The target was the thioredoxin-like fold domain-containing protein from Erysipelotrichales.

Target sequence: MKLFKKKSCCQCSVDEIKQAEETKNELGIKILGSGCAKCNKLEESVRQAVLEMNIELPIDHITDFAQIASYGIMSTPALVLNGEVVSFGKVLSVDEVKHILEVKL

Starting binder: GPSLEERFERFLRRIRRYVKGDPVIERRLRRKMLRVKRQLRKSPDLKLLYDYLEILVFLDEEVGDQMPPEDRKEREELVAAMQAEIEEIKAAQ

In silico complex, binder last:
Amino acid sequence: MKLFKKKSCCQCSVDEIKQAEETKNELGIKILGSGCAKCNKLEESVRQAVLEMNIELPIDHITDFAQIASYGIMSTPALVLNGEVVSFGKVLSVDEVKHILEVKL
Amino acid sequence: GPSLEERFERFLRRIRRYVKGDPVIERRLRRKMLRVKRQLRKSPDLKLLYDYLEILVFLDEEVGDQMPPEDRKEREELVAAMQAEIEEIKAAQ
């Protein structure tokens, strides 16, 4: 149950520093899932959509279940954009991902 | 009524037919179930509940499309019950 093991930064932080770290940590696209075929297909759709839109955002695939559970979702694959869960439990097409990015970015 | 462990085992027996025939999924499920069995021998705790949740998410990911509606509903109910138990344990700490 320990997500943090020993970091000295918790004592020095004010709300502004914490908000900046959360903003940096939330920037980008995360694909949540164990690395199954559905997860890989969603990742392919995301990478193609980002390529077609000429967007430069980090894309990470999160497979650690404790991290996945921290988003509060229990149906994967899931898509997280800048810290917001925007889809779960389904594989999006390239066009569906592009629409989400157009609306949410 | 039946414990969460009994409900989980009953659900797993029903779902196992959708896992049969895919040796990769079968091996991954077996390894996850071994973790559950070891944790049960130690003592129930938060780790056990997360191990159960991981299996429920894995089954939805791999064979959820093959589940009839009643099995999908039971999975959702199990997830909700285990999440509620996790929250109770966290609140007591």
């Amino acid at each position: 149950m320990k997500l943090f093991k020993k970091k000295s930064c918790c004592q020095c932080s004010v709300d502004e520093i914490k908000q900046a770290e959360e903003t940096k940590n939330e920037l980008g696209i995360k694909i949540l899932g164990s690395g199954c075929a559905k997860c890989n297909k969603l990742e392919e759709s995301v990478r193609q959509a980002v390529l077609e839109m000429n967007i430069e955002l980090p894309i990470d695939h999160i497979t650690d279940f404790a991290q996945i559970a921290s988003y509060g979702i229990m149906s994967t694959p899931a898509l997280v954009l800048n810290g917001e869960v925007v889809s779960f439990g389904k594989v999006l097409s390239v066009d569906e991902v592009k629409h989400i990015l157009e609306v949410k970015l | 009524g039946p414990s969460l462990e009994e409900r989980f085992e009953r659900f797993l027996r029903r779902i196992r037919r959708y896992v049969k025939g895919d040796p990769v999924i079968e091996r991954r499920l077996r390894r996850k179930m071994l973790r559950v069995k070891r944790q049960l021998r130690k003592s129930p705790d938060l780790k056990l509940l997360y191990d159960y949740l991981e299996i429920l998410v894995f089954l939805d990911e791999e064979v959820g499309d093959q589940m009839p509606p009643e099995d999908r509903k039971e999975r959702e109910e199990l997830v909700a019950a285990m999440q509620a138990e996790i929250e109770e344990i966290k609140a007591a700490q």

All structures and binding changes described here are computational predictions, not laboratory observations.

## Round 1: E54L+R75V

The predicted effect of E54L+R75V was strongly negative. In the starting binder, E54 on helix 3 lay against target F65, and R75 on helix 4 hydrogen-bonded to the backbone of target M74. Valine's side chain cannot make that bond, but the variant could not be placed reliably, leaving the cause uncertain. The starting design remained the baseline.

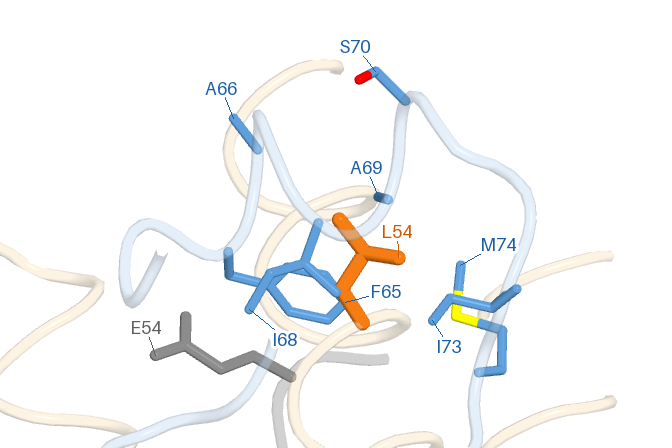
E54L on the earlier pose near target F65, A69 and M74, with the old side chain gray, the new one orange and target residues blue. Only one of the repeated predictions is pictured each time, with dashes for its possible hydrogen bonds; only those that persist from model to model count as bonds in the text.

## Round 2: V57L+E61W

V57L+E61W also had a strongly negative predicted effect. On helix 3, V57 had rested against target F65, M74 and T76, while E61 hydrogen-bonded to target S34 and T76. No dependable binding arrangement emerged, perhaps because bulky tryptophan could not reproduce the carboxylate's bonds.

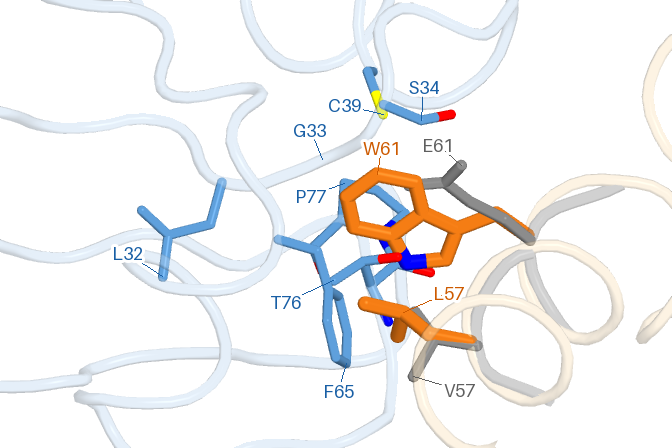
V57L+E61W on the earlier pose, with target S34, C39, F65 and T76.

## Round 3: V57F+A80S

For V57F+A80S, the predicted effect was positive. Binder F57 kept valine's partners and also reached target I73 and S75, suggesting that the ring covered this patch more fully. S80 on helix 4 only grazed target M74. As the binder shifted, its Q83 gained a hydrogen bond to the backbone of target I73, while its L53 left target M74 and its D60 lost a bond to target S75. Both swaps entered the baseline, their separate contributions unknown.

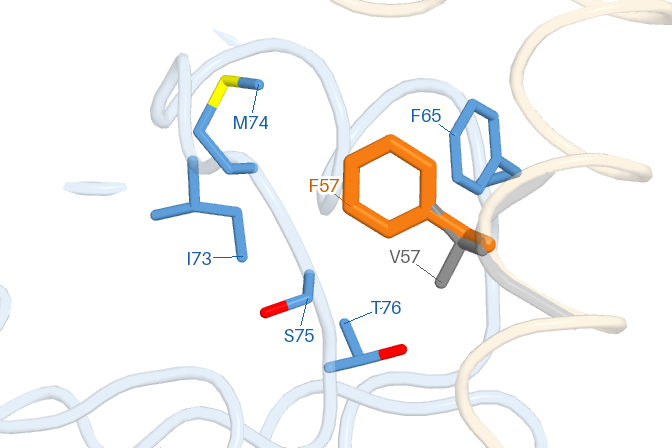
V57F with target F65, I73, M74, S75 and T76, the old binder overlaid on the new pose.

## Round 4: R7M+E61V

The prediction for R7M+E61V was negative. Position 7, on binder helix 1, made no lasting target contact in either form. Binder V61 still touched target C36 but lacked glutamate's hydrogen bonds to target S34 and T76, the likelier source of the loss.

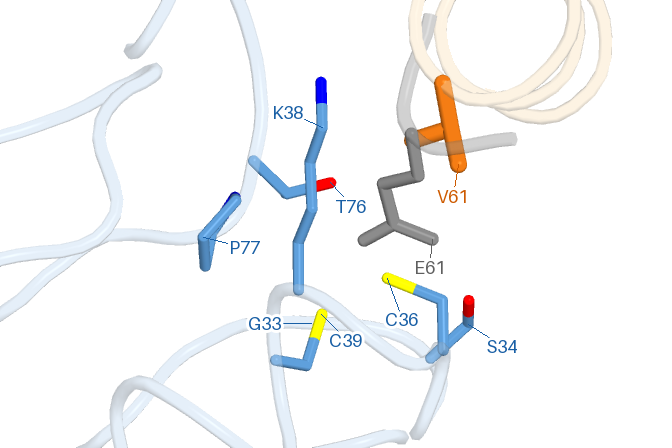
E61V beside target S34, C36 and T76.

## Round 5: Y50E+R75L

Y50E+R75L produced a large negative predicted effect. Y50 on helix 3 had leaned on target A69, and binder R75 had bonded to the backbone of target M74. The swaps put a charge beside a nonpolar contact and removed a hydrogen-bond donor. Either could have mattered, but the modelled complex was too uncertain to tell.

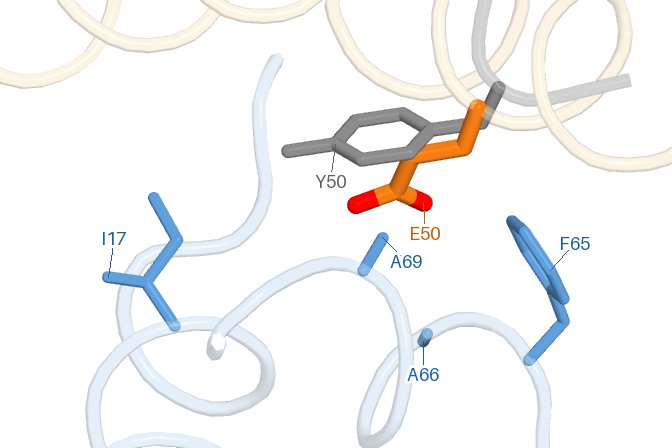
Y50E near target I17, F65, A66 and A69.

## Round 6: L53F+E54M

With L53F+E54M, the predicted effect was again strongly negative. Both original binder residues touched target F65. Methionine kept that contact, whereas phenylalanine met target A69 instead, possibly because its rigid ring fitted poorly in leucine's place. New hydrogen bonds from binder D60 and R75 to target S75 did not compensate.

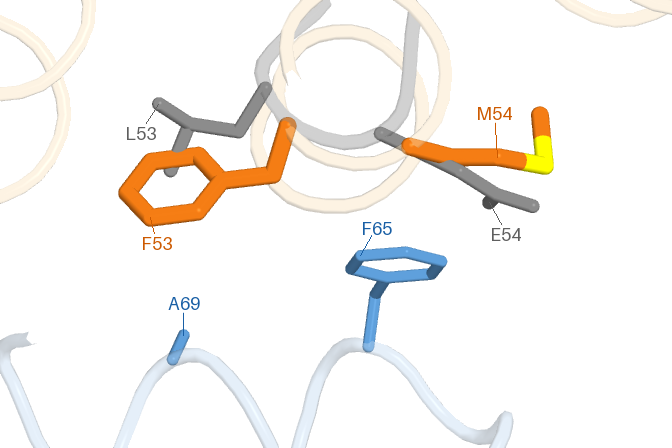
L53F+E54M beside target F65 and A69.

## Round 7: E5I+E61S

E5I+E61S had a negative predicted effect. Binder position 5 stayed out of the interface. The pose shifted, and binder S61 merely brushed target S34 and C36. Serine can form hydrogen bonds, but it was probably too short to replace those of glutamate.

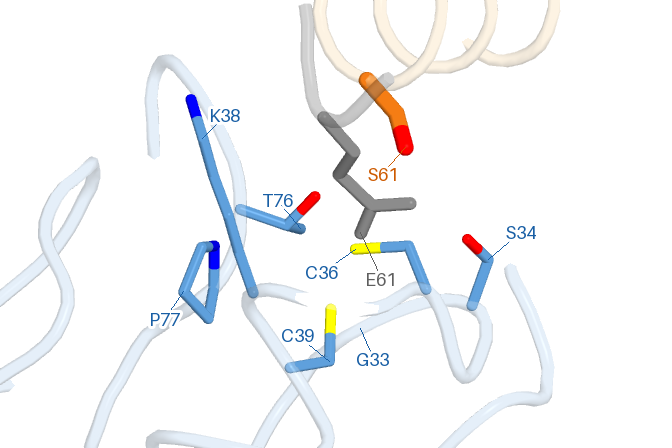
E61S with target S34, C36 and T76.

## Round 8: P44Y+Y52N

The computed effect of P44Y+Y52N was strongly negative. Neither binder position had engaged the target steadily before. In a shifted pose, loop residue Y44 met target C10, and N52 on helix 3 hydrogen-bonded to the backbone of target L3. Binder S43 and D60 gained bonds to target K5 and S75, respectively. These added contacts did not explain the decline.

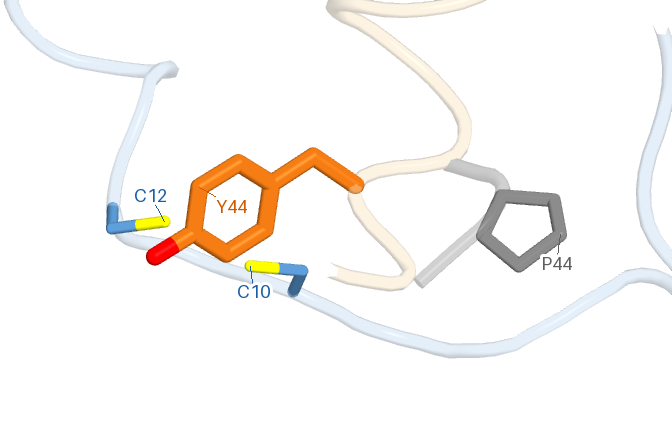
P44Y near target C10 and C12, the old binder overlaid on the new pose.

## Round 9: E61Y+R75S

A strongly negative prediction followed E61Y+R75S. The swaps removed both the carboxylate that bonded to target S34 and T76 and the guanidinium that reached the backbone of target M74. The binder had no reliable placement, plausibly because these polar links had helped orient it.

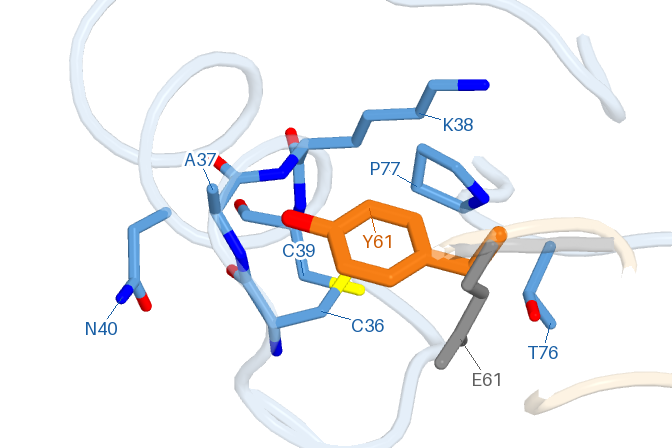
E61Y on the earlier pose, near target C36, K38 and T76.

## Round 10: R75Y+S80F

R75Y+S80F was negative in its predicted effect. Binder Y75 preserved the hydrogen bond to the backbone of target M74, and binder F80, despite its size, only skimmed that residue, as serine had. Elsewhere, binder E61 lost its bond to the backbone of target S34, so the rings may have disturbed the fit indirectly.

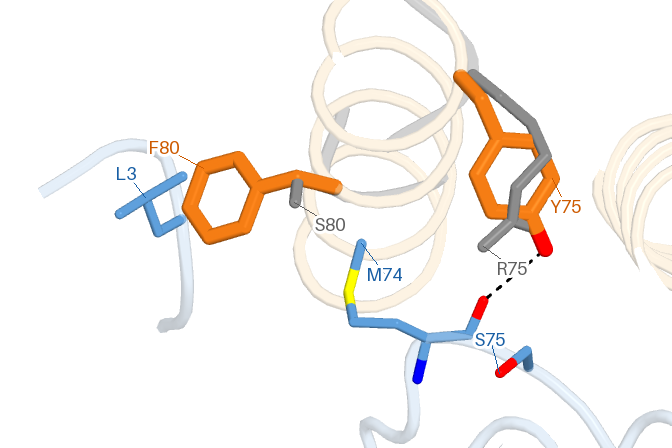
R75Y+S80F with target L3, M74 and S75, the old binder overlaid on the new pose.

## Round 11: L46H+E54V

The predicted effect of L46H+E54V was negative. Binder position 46 had no stable partner before or after, and V54 retained the contact with target F65. However, the binder moved: its S80 settled against target M74, while its Y50 and L53 parted from target A69 and F65. Looser seating of helix 3 may explain the result.

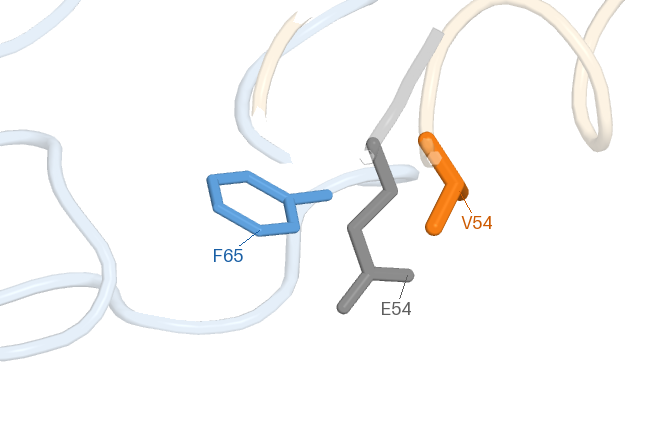
E54V beside target F65.

## Round 12: L4E+D65L

For L4E+D65L, the prediction was also negative. Binder position 4 made no steady contact either way. Binder D65 had formed a salt bridge with target K38, and uncharged leucine offered nothing in its place. That loss probably contributed, along with the broken bond between binder E61 and the backbone of target S34.

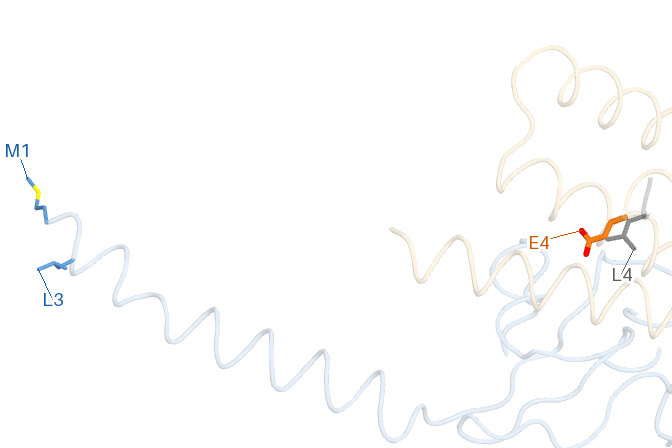
L4E near target M1 and L3.

## Round 13: L4F+R75L

L4F+R75L had a large negative predicted effect. Binder F4 made only a glancing contact with target M1, and L75 lost arginine's bond to the backbone of target M74. Binder F57 also traded target S75 for I68. As in rounds 1, 5 and 9, removing a long hydrogen-bond donor from binder position 75 appeared costly.

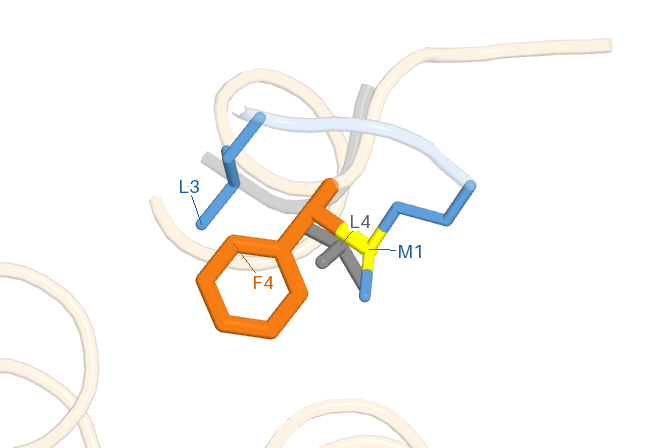
L4F near target M1 and L3.

## Round 14: S3R+E61Y

The modelled effect of S3R+E61Y was strongly negative. Binder position 3 remained unengaged. Binder Y61 lay against target C36 and K38 and bonded to the target backbone at A37 and K38, abandoning S34 and T76. The pose shifted and binder D65 lost its salt bridge, suggesting that tyrosine's new contacts displaced more useful ones.

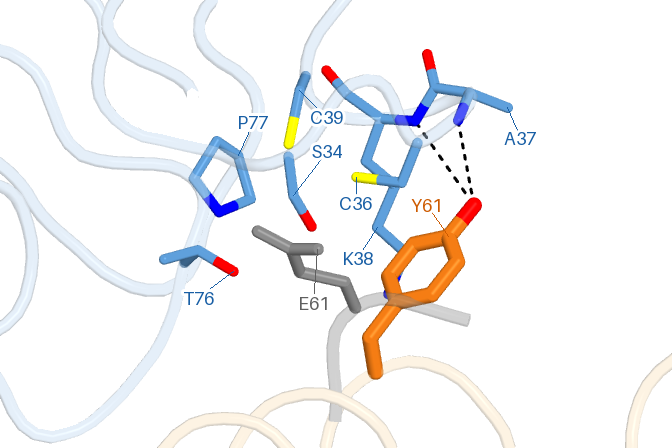
E61Y among target S34, C36, A37, K38 and T76.

## Round 15: Y50L+Q83Y

Y50L+Q83Y gave a positive predicted effect. Y83 on helix 4 kept glutamine's hydrogen bond to the backbone of target I73 and added packing against target A69, G72 and I73. Tyrosine's combination of a polar tip and a flat ring seemed suited to this site.

Binder position 50 exchanged target A69 for I17. In the shifted pose, binder L46 met target S13 and V14, and the backbone of binder K47 bonded to target S13. Neither swap could be credited alone, and both joined the baseline.

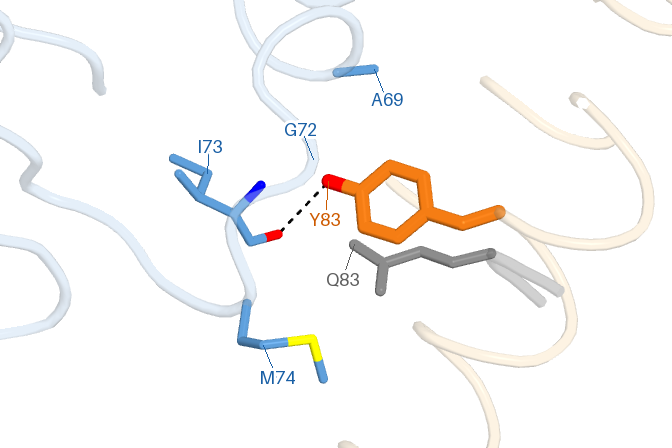
Q83Y with target A69, G72, I73 and M74.

## Round 16: S43G+L53M

With S43G+L53M, the predicted effect was positive. Binder loop position 43 had no steady contact in either form, and M53 touched target F65 as leucine had. Binder L50 now reached F65 too, while binder K47 lost its bond to target S13. Flexible methionine may have eased packing around the target's ring, although glycine could also have relaxed the loop. The pair was carried into the baseline.

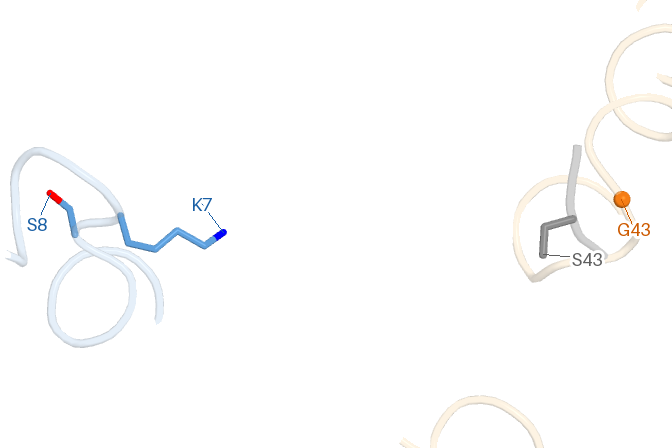
S43G near target K7 and S8.

## Round 17: F57G+E61A

The prediction for F57G+E61A was strongly negative. Glycine reduced the binder ring's broad contact to a faint touch on target T76, and alanine kept target C36 but lost the bonds to S34 and T76. The binder shifted, pulling its L50 off target F65. New contacts from binder D60 to target S75 and binder Y83 to target M74 apparently could not replace so much lost surface and bonding.

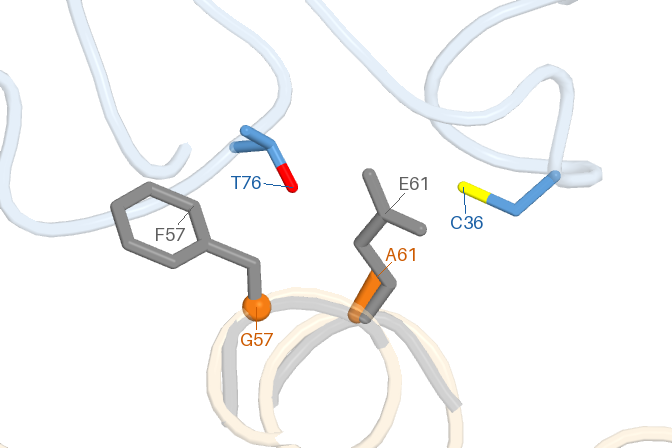
F57G+E61A with target C36 and T76, the old binder overlaid on the new pose.

## Round 18: M53V+E61Y

M53V+E61Y had a strongly negative predicted effect. Binder V53 still met target F65, but binder L50 no longer did, and binder E76 lost contact with target M74. Binder Y61 touched target C36 and bonded to the backbone of target A37, which again seemed a poor exchange for glutamate's bonds.

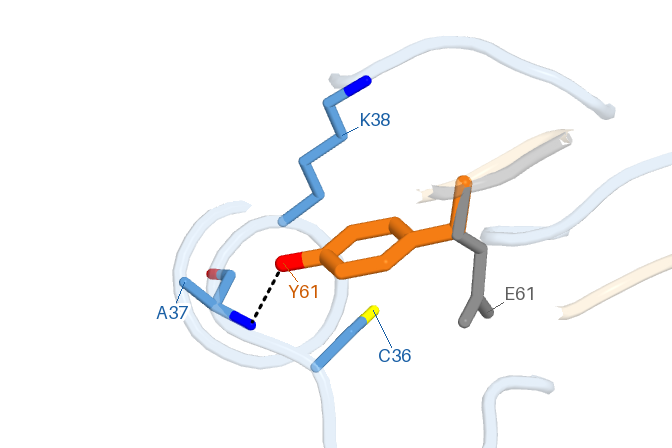
E61Y with target C36, A37 and K38, the old binder overlaid on the new pose.

## The resulting design

The best design was the baseline from round 16, carrying S43G+Y50L+L53M+V57F+A80S+Q83Y. Relative to the start, the predicted effect was strongly positive, and the interface was modelled with confidence.

Final binder: GPSLEERFERFLRRIRRYVKGDPVIERRLRRKMLRVKRQLRKGPDLKLLLDYMEILFFLDEEVGDQMPPEDRKEREELVSAMYAEIEEIKAAQ

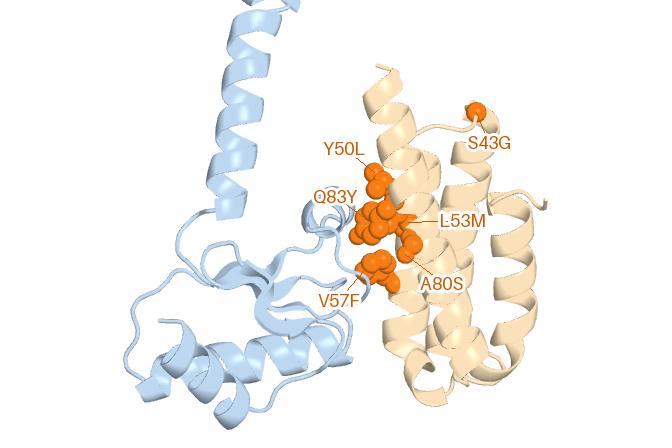
The final complex, with the target pale blue, the binder pale orange and side chains that differ from the start as orange spheres.

The predictions favored a binder that covered the target surface around F65, I73 and M74. On helix 3, aromatic F57 spanned this patch, while L50, flexible M53 and E54 gathered around target F65. On helix 4, E76 and V79 lay against target M74, and Y83 combined ring packing with a hydrogen bond to the backbone of target I73.

They also favored keeping the binder's polar links: glutamate at 61 for target S34 and T76, an acidic side chain at 65 for target K38, and a long donor at 75, preferably arginine, for the backbone of target M74.

Because swaps always came in pairs, these single-position preferences remain inferences. Within that limit, the predictions argued against small, nonpolar or aromatic replacements for binder E61, short or aliphatic replacements for R75, and nonpolar replacements for E54 or D65. They likewise disfavored phenylalanine or valine at binder position 53 and removal of the ring at 57.